The target was an RNA polymerase sigma-70 region 2 domain-containing protein from Anaerotignum lactatifermentans: MQEKNIIDAIKAGDEQAMQKIICRYSRLLWSIVGAVLSQVGTTEDMEECVADVFIDLWEHPQKYDESRGGLKAWLSVIARNKAIDRYRQKNKDTDHSFGGNSAGARKIPADGIGGSLPAGL

The starting design was a 91-residue minibinder: SVEFYKMMLDADGYKDFFLGLVQLRLPMPELFKVYIENLRKYYDEFSEKQKEFLKIVFEAAEEFLKAKSDEEIEKIGEKYYKKIEEWEKSQ

The two are predicted to dock like this:
Amino acid sequence: MQEKNIIDAIKAGDEQAMQKIICRYSRLLWSIVGAVLSQVGTTEDMEECVADVFIDLWEHPQKYDESRGGLKAWLSVIARNKAIDRYRQKNKDTDHSFGGNSAGARKIPADGIGGSLPAGL
Amino acid sequence: SVEFYKMMLDADGYKDFFLGLVQLRLPMPELFKVYIENLRKYYDEFSEKQKEFLKIVFEAAEEFLKAKSDEEIEKIGEKYYKKIEEWEKSQ
């Protein structure tokens, strides 16, 4: 199914379309979130972060702009940014919180790294 | 722990695991280095198929650590994603 058609279905409240997205992308989002949070978070932290990505899509599907990249790339950026936010909060009271600027603290626009994913991802 | 890494490397998850590493490298190069070091530390705990995959990941990691721009990192990611696809098809 084309990504535009799936997003239109989600905008219309189609729960089956959302379930397809969850099935298709959960492993990727877990990989992204786990890579960021594995040193500082619990498995529950990771699960909550992944769920928040899907909730964000479900509640605000209009934020997805197909002209800026594919759905996979967009979800990847959202997951990374949410995981970085959680990493920053857990790291506040450590020596590394300092660096203050923490390298993982900045958010990157959805198309800023073009999908940091290879073409066709 | 090693069980976390084993869970992330189950069958059919190899490309997604690699994409997670690419997403980590861009904003968090020091954490990327720690993650790779843990994969090397636990290497012998993985299955033979997982070890084949990790050899590709370690090749990519050597190039990722030398990369000086986001563009170089993206090109490395594309190169090795294709290698992983080819490796999976040969399985």

The site was largely helical. The binder's first three helices lay against the target stretch from Arg27 to Gln39, where Leu28, Trp30, Ile32, Ala35 and Val36 offered nonpolar surface and Ser31 a hydrogen-bonding partner. The second helix also reached target Arg80 and Ile84, and the fifth met the loop around target Pro118.

All structures were computer models, and every effect on binding was predicted from them rather than measured. Each round altered the template, the best design up to that point, which at first was the starting design.

## Round 1: positions 4 and 24

The binder with tryptophan in place of Phe4 and phenylalanine in place of Leu24 was predicted to bind far less avidly than the template. Phe4 had rested against target Gly34, Ser38 and Met46, and Leu24 against target Ala35 and Val36. The variant could not be placed reliably. Both new side chains were larger, and either may have held the helices apart.

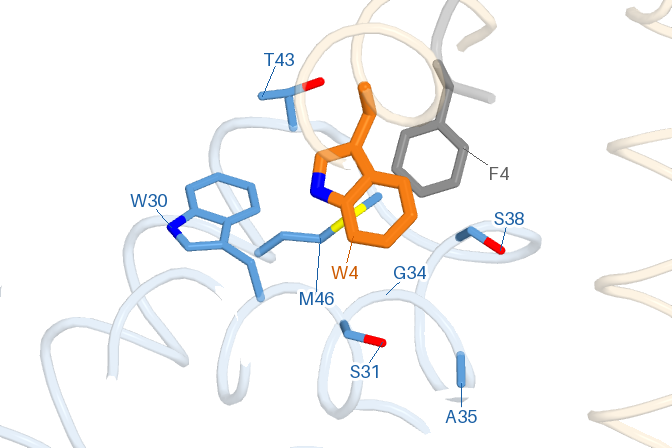
Tryptophan in place of binder Phe4 near target Gly34, Ser38 and Met46, with the old side chain gray, the new one orange and target residues blue. Only one of the repeated predictions is pictured each time, with dashes for its possible hydrogen bonds; only those that persist from model to model count as bonds in the text.

## Round 2: positions 27 and 28

With tyrosine in place of Pro27 and leucine in place of Met28, the predicted outcome was a large loss. Pro27 had lain against target Arg80 and Ile84, and Met28 against target Val36 and Tyr87. No dependable arrangement emerged. Tyrosine may have been too bulky, or branched leucine less adaptable than flexible methionine.

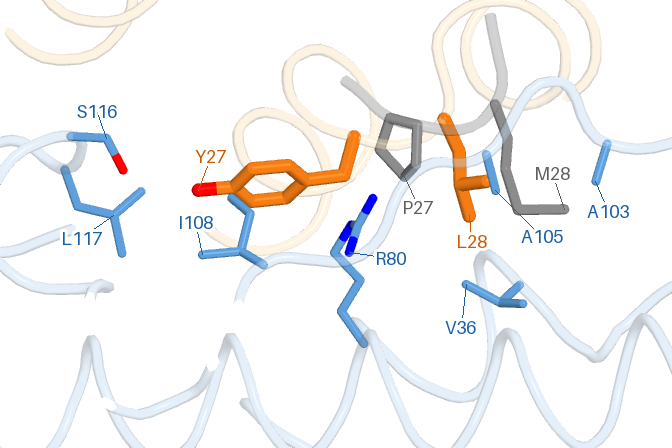
Tyrosine in place of binder Pro27 and leucine in place of Met28, with target Val36 and Arg80.

## Round 3: positions 20, 74 and 78

The binder received threonine in place of Gly20, tryptophan in place of Glu74 and phenylalanine in place of Glu78. Its predicted grip was greatly loosened, and its position became uncertain. Gly20 had skimmed target Ser31, Ile32 and Ala35, perhaps leaving no room for a side chain. Glu74 had been peripheral, but Glu78 had hydrogen-bonded to the backbone of target Ala119, which a phenylalanine side chain cannot do.

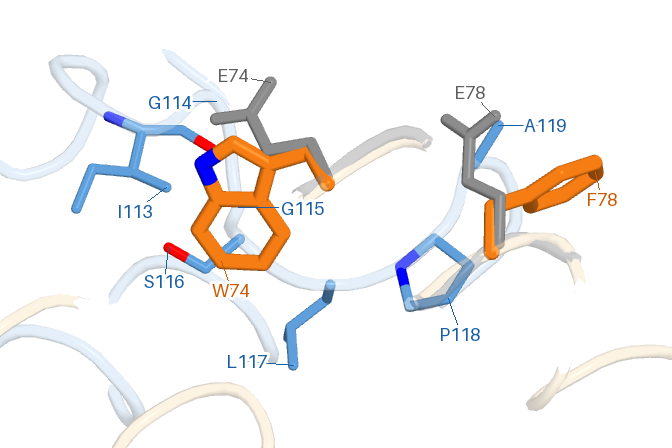
Tryptophan in place of binder Glu74 and phenylalanine in place of Glu78, laid onto the earlier pose near target Ser116, Pro118 and Ala119.

## Round 4: positions 7 and 16

Consider tryptophan in place of Met7 and glutamate in place of Asp16. Predicted affinity was raised relative to the template. Met7 had made no lasting contact, whereas Trp7 met target Trp30, a plausible gain in aromatic packing. Glu16 preserved the contacts with target Arg27 and Leu28 and the backbone hydrogen bond to target Ser31. The backbone of binder Met8 also gained a bond to target Arg27. Neither substitution was tested alone, and both entered the template.

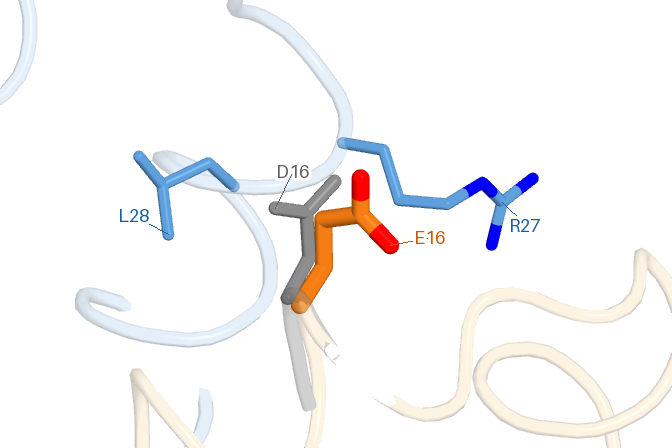
Glutamate in place of binder Asp16, beside target Arg27 and Leu28.

## Round 5: positions 4, 8 and 17

The binder with isoleucine in place of Phe4, arginine in place of Met8 and tyrosine in place of Phe17 was expected to bind far less avidly than the template. All three sites had adjoined the target helix bearing Ser31, with Met8 against target Trp30 and Ser31 and the Phe17 backbone bonded to that serine. Without a trustworthy model of the complex, the cause remained unexplained.

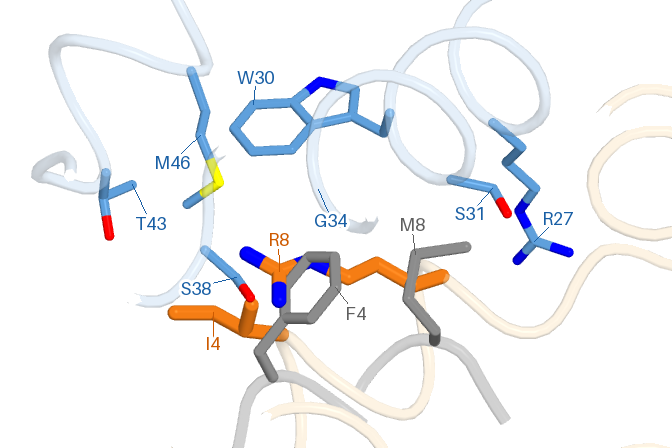
Arginine in place of binder Met8 and isoleucine in place of Phe4, with target Trp30, Ser31, Gly34 and Ser38.

## Round 6: positions 31 and 74

The computed outcome of lysine in place of Leu31 and serine in place of Glu74 was a severe loss, with no settled binding position. Glu74 had only grazed the target, while Leu31 had nestled among target Val36, Gln39 and Tyr87. A charge on that largely nonpolar patch seemed the likelier cause, since burying it means stripping away water.

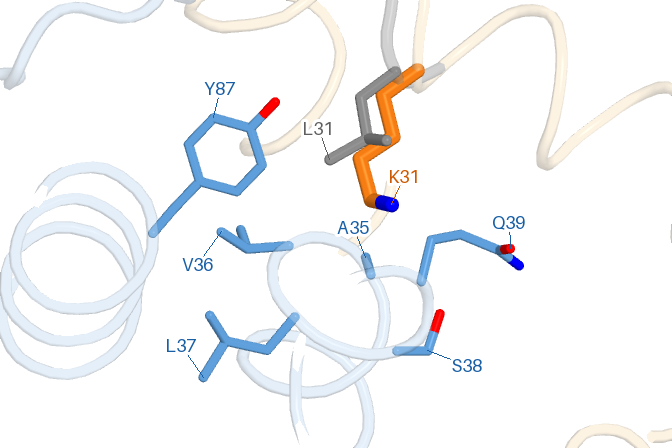
Lysine in place of binder Leu31, near target Val36, Gln39 and Tyr87.

## Round 7: positions 16, 31 and 70

The binder was altered by glutamine in place of Glu16, phenylalanine in place of Leu31 and glutamate in place of Asp70. Its modelled grip was much weakened, and no reliable complex resulted. Glutamine removed a negative charge beside target Arg27, phenylalanine brought a rigid ring toward target Val36, and glutamate lengthened the side chain that had formed a salt bridge with target Arg106. Any of these could have contributed.

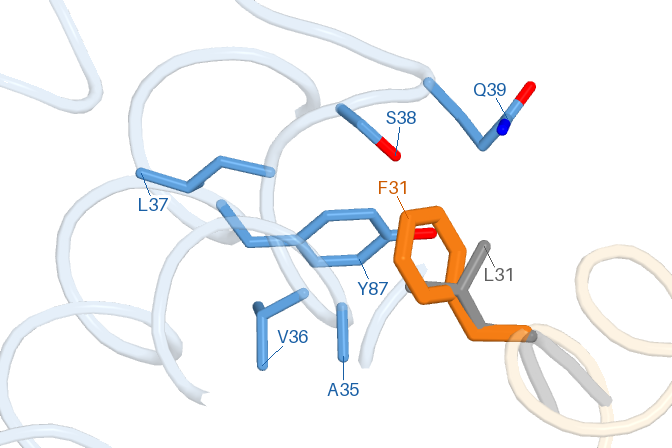
Phenylalanine in place of binder Leu31, laid onto the earlier pose near target Val36, Gln39 and Tyr87.

## Round 8: positions 35 and 74

With glutamine in place of Tyr35 and lysine in place of Glu74, predicted affinity was neither appreciably raised nor lowered. Gln35 kept the tyrosine's contact with target Ala35 and added hydrogen bonds to that residue's backbone and to target Ser38. Lys74 leaned on target Gly115. The new bonds may merely have replaced bonds to water, and the template was retained.

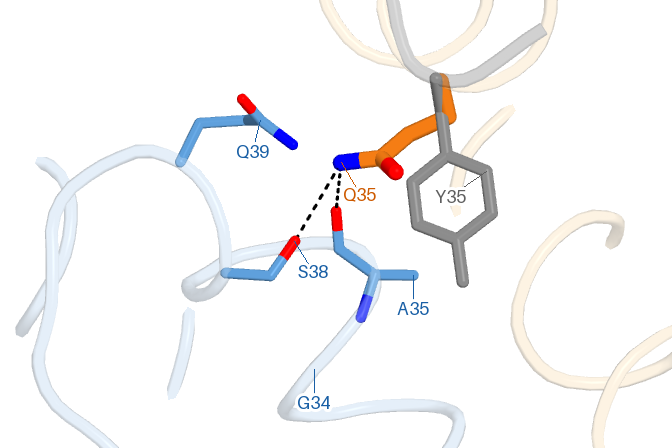
Glutamine in place of binder Tyr35, beside target Ala35 and Ser38.

## Round 9: positions 8, 19 and 44

The binder with arginine in place of Met8, glutamate in place of Leu19 and asparagine in place of Asp44 was predicted to bind much less avidly than the template. Arg8 bonded to the backbone of target Ser31 but gave up methionine's contacts with target Arg27 and Trp30. Glu19 kept target Leu28 and lost Leu121, while position 44 stayed clear of the interface. Binder Asp12 gained a hydrogen bond to target Ser31, but the backbones of binder Glu16 and Phe17 lost theirs, possibly a poor exchange.

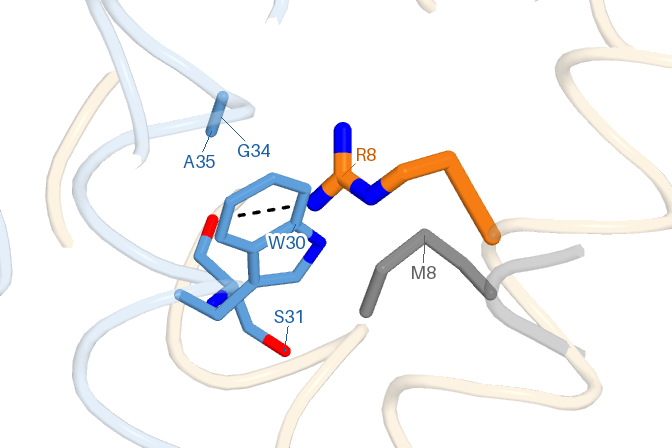
Arginine in place of binder Met8, with the old binder laid onto the new pose, near target Trp30, Ser31 and Gly34.

## Round 10: positions 19, 31 and 70

For alanine in place of Leu19, phenylalanine in place of Leu31 and glutamate in place of Asp70, the predicted outcome was a large loss. The binding position was again unresolved. Alanine offered less surface to target Leu28 and Leu121, but the other two substitutions were shared with round 7, casting suspicion on that pair.

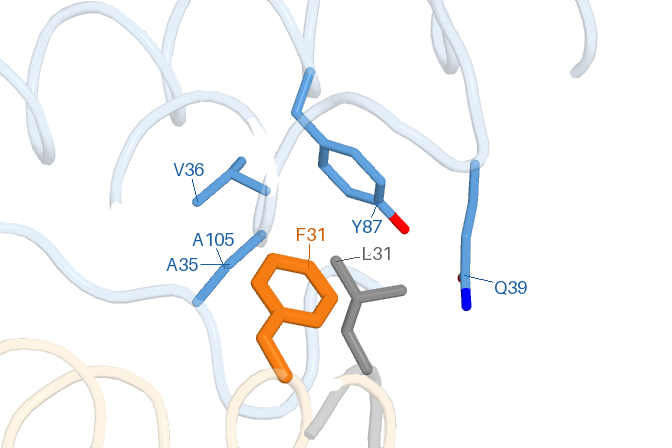
Phenylalanine in place of binder Leu31, with target Val36, Gln39 and Tyr87.

## Round 11: positions 17, 23 and 74

The binder took tyrosine in place of Phe17, arginine in place of Gln23 and leucine in place of Glu74. Its predicted hold was sharply loosened, leaving no credible arrangement. Gln23 had fitted against target Ile32 and Leu117 while hydrogen-bonding to target Arg80. Arginine there would have faced a like charge and could not have accepted a hydrogen bond, making it a plausible culprit.

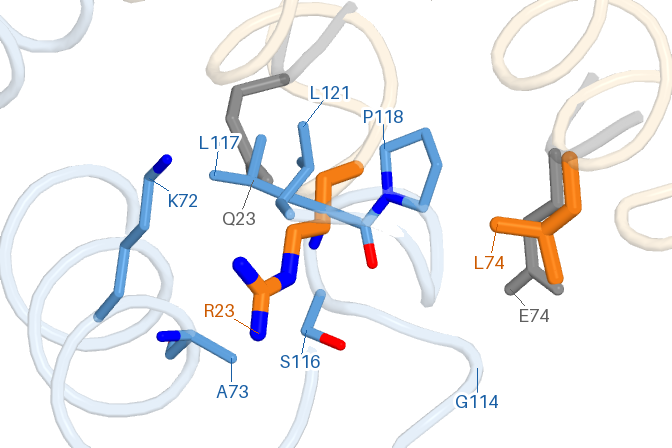
Arginine in place of binder Gln23 and leucine in place of Glu74, laid onto the earlier pose near target Lys72, Leu117 and Pro118.

## Round 12: positions 31, 35 and 78

Consider phenylalanine in place of both Leu31 and Tyr35, with aspartate in place of Glu78. Computed affinity fell far below the template's, and the complex was poorly defined. Position 35, beside target Ala35, lost only a hydroxyl, while the shorter Asp78 may have fallen short of target Ala119. Phe31 had now accompanied large losses with different partners, suggesting that its ring fitted badly beside target Val36.

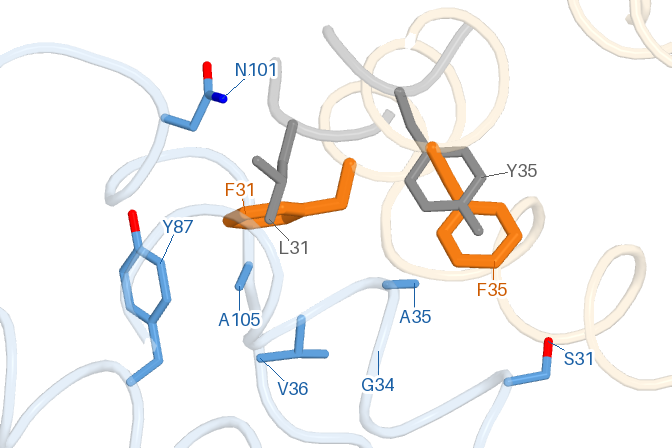
Phenylalanine in place of binder Leu31 and Tyr35, with target Ala35, Val36 and Tyr87.

## Round 13: positions 11, 74 and 81

The binder with methionine in place of Ala11, arginine in place of Glu74 and phenylalanine in place of Tyr81 was expected to bind less avidly than the template. Locally little changed: Met11 still only brushed target Arg27, Arg74 rested on target Gly115, and Phe81 kept target Leu121. The cost may have arisen elsewhere, as binder Met8 lost its contacts with target Arg27 and Trp30, and the binder's Phe17 backbone lost its bond to target Ser31.

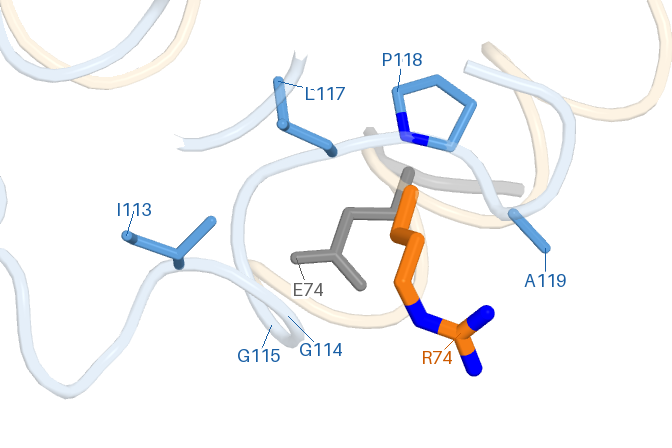
Arginine in place of binder Glu74, near target Gly114, Gly115 and Pro118.

## Round 14: positions 4, 19 and 27

The predicted outcome of isoleucine in place of Phe4, glutamate in place of Leu19 and glycine in place of Pro27 was an improvement. Each touched less of the target than its predecessor: Ile4 kept only target Ser38, Glu19 only target Leu28, and Gly27 only a backbone-to-backbone hydrogen bond with target Arg106. The binder shifted, bringing its Met8 onto target Gly34 and its Asp12 into a hydrogen bond with target Ser31, while the contacts lost in round 13 were lost here too.

The contacts alone did not explain the gain. Ile4 and Glu19 had each appeared in a weaker variant, so glycine may have let the binder settle differently, although its effect was not isolated. All three were carried forward.

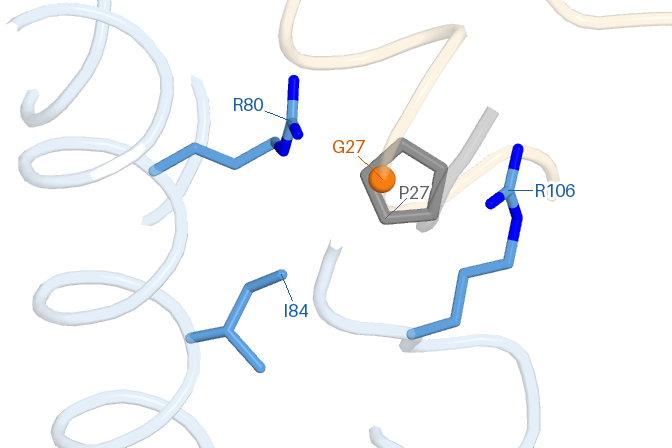
Glycine in place of binder Pro27, with target Arg80, Ile84 and Arg106.

## Round 15: positions 12, 20 and 27

The binder was given glutamate in place of Asp12 and alanine in place of both Gly20 and Gly27. Its modelled grip was greatly loosened. Glu12 exchanged a hydrogen bond to target Ser31 for a backbone bond to target Arg27. Ala20 pressed on target Ser31 and Ile32, and Ala27 on target Arg80, while keeping the bond to target Arg106. The added methyl groups may have acted as wedges where glycine had allowed close approach.

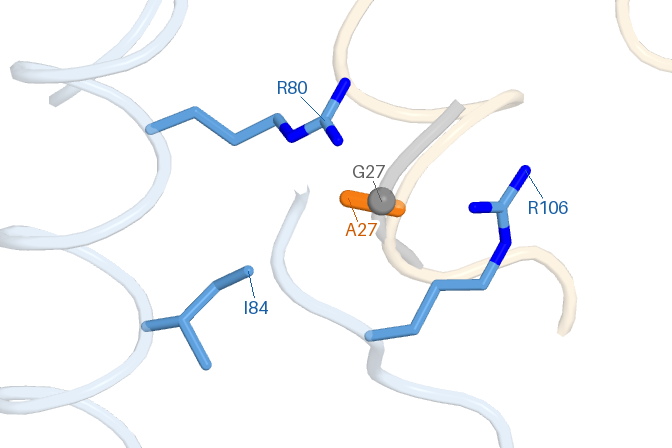
Alanine in place of binder Gly27, with target Arg80, Ile84 and Arg106.

## Round 16: positions 8, 12 and 17

With arginine in place of Met8, leucine in place of Asp12 and tyrosine in place of Phe17, predicted affinity rose above the template's. Whereas Met8 had met only target Gly34, Arg8 extended to target Ala35 and hydrogen-bonded to the backbone of target Ser31. Leu12 lay against that serine without aspartate's hydrogen bond, and Tyr17, like phenylalanine, scarcely reached it. Binder Trp7 lost contact with target Trp30.

Arg8 had made the same bond in round 9 without benefit to the design, so its value apparently depended on its neighbors. Leucine may have suited it better than an aspartate also bonding to target Ser31. All three substitutions joined the template.

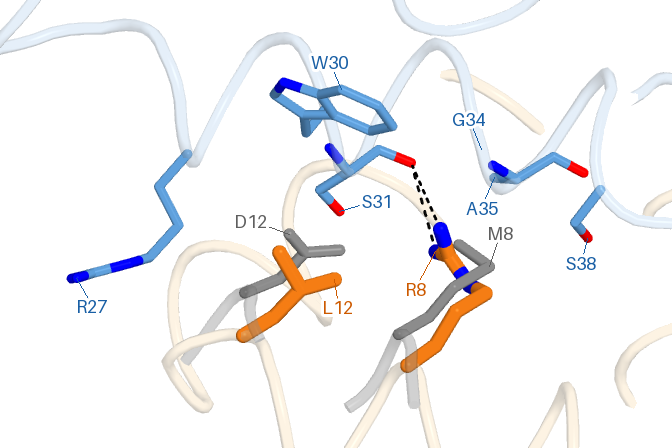
Arginine in place of binder Met8 and leucine in place of Asp12, with target Ser31, Gly34 and Ala35.

## Round 17: positions 12, 26 and 31

The binder with proline in place of Leu12, phenylalanine in place of Leu26 and glutamate in place of Leu31 was predicted to bind far less avidly than the template. Pro12 withdrew from target Ser31, and the backbone at position 26 switched its bond from target Arg106 to Arg80, which lost its bond to binder Gln23. Glu31 bonded to target Tyr87 but abandoned Val36. Contacts gained elsewhere apparently did not compensate.

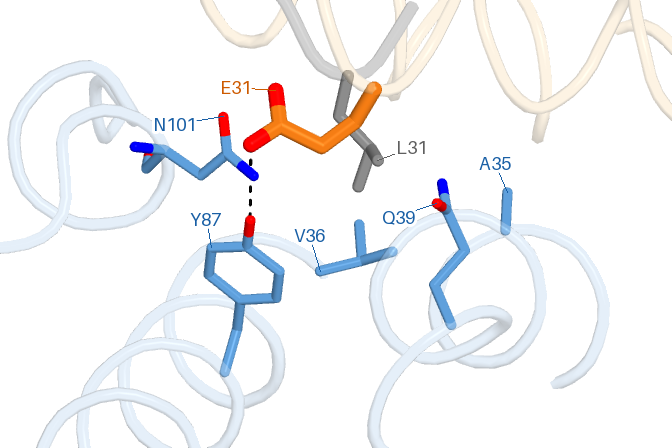
Glutamate in place of binder Leu31, with target Val36 and Tyr87.

## Round 18: positions 20, 28 and 29

The computed outcome of leucine in place of Gly20, tryptophan in place of Met28 and glutamate in place of Pro29 was a large loss. Leu20 pushed against target Ser31 and Ile32, Trp28 gained target Ser102 but lost Ile84, and Glu29 made no lasting contact. The binder moved, and its Arg8 lost the bond to the target Ser31 backbone. The added bulk had probably displaced it.

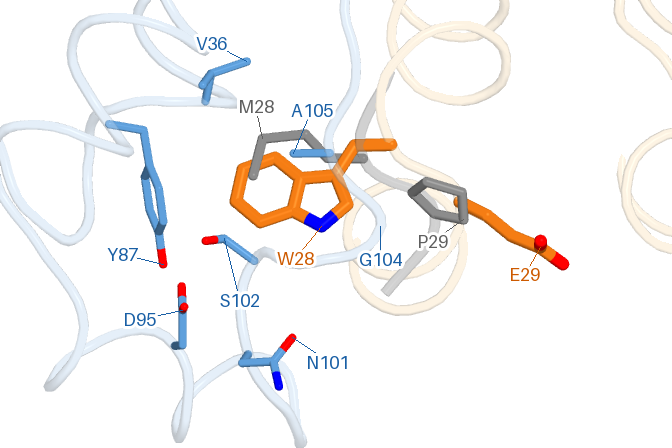
Tryptophan in place of binder Met28 and glutamate in place of Pro29, with target Val36, Tyr87, Ser102 and Ala105.

## What the target favored

The best design came from round 16. It combined the substitutions of rounds 4, 14 and 16 and was predicted to bind far more strongly than the start, with a confidently modelled interface: SVEIYKWRLDALGYKEYFEGLVQLRLGMPELFKVYIENLRKYYDEFSEKQKEFLKIVFEAAEEFLKAKSDEEIEKIGEKYYKKIEEWEKSQ

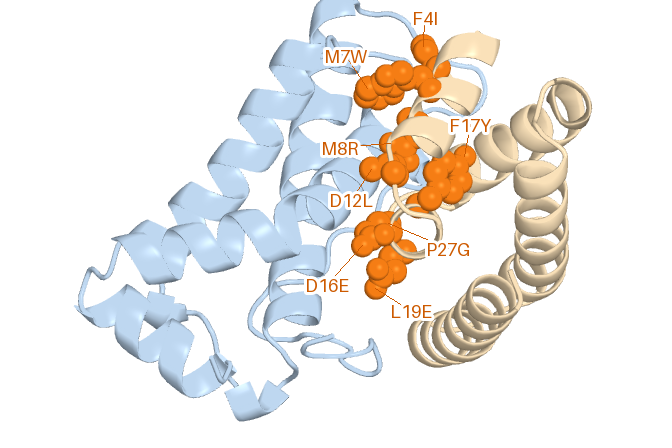
The final complex, with the target pale blue, the binder pale orange and side chains differing from the start as orange spheres.

The predictions favored a nonpolar center made of binder Leu24, Met28 and Leu31, all against target Val36. Around target Ser31 they favored a long hydrogen-bond donor, binder Arg8, together with nonpolar Leu12 and the backbone of Glu16. Complementary polar groups completed the interface: binder Glu19 paired with target Lys72, Gln23 with target Arg80, and Asp70 and the backbone at positions 26 and 27 with target Arg106. Glycine was favored at binder positions 20 and 27, where the chains apparently needed to come close.

The predictions disfavored variants with a side chain at binder position 20, a charge or ring at 31, arginine at 23, or leucine or tryptophan at 28, although each was tried only alongside other substitutions. Context also mattered: Ile4, Arg8 and Tyr17 fared badly together in round 5, yet all belonged to the best design.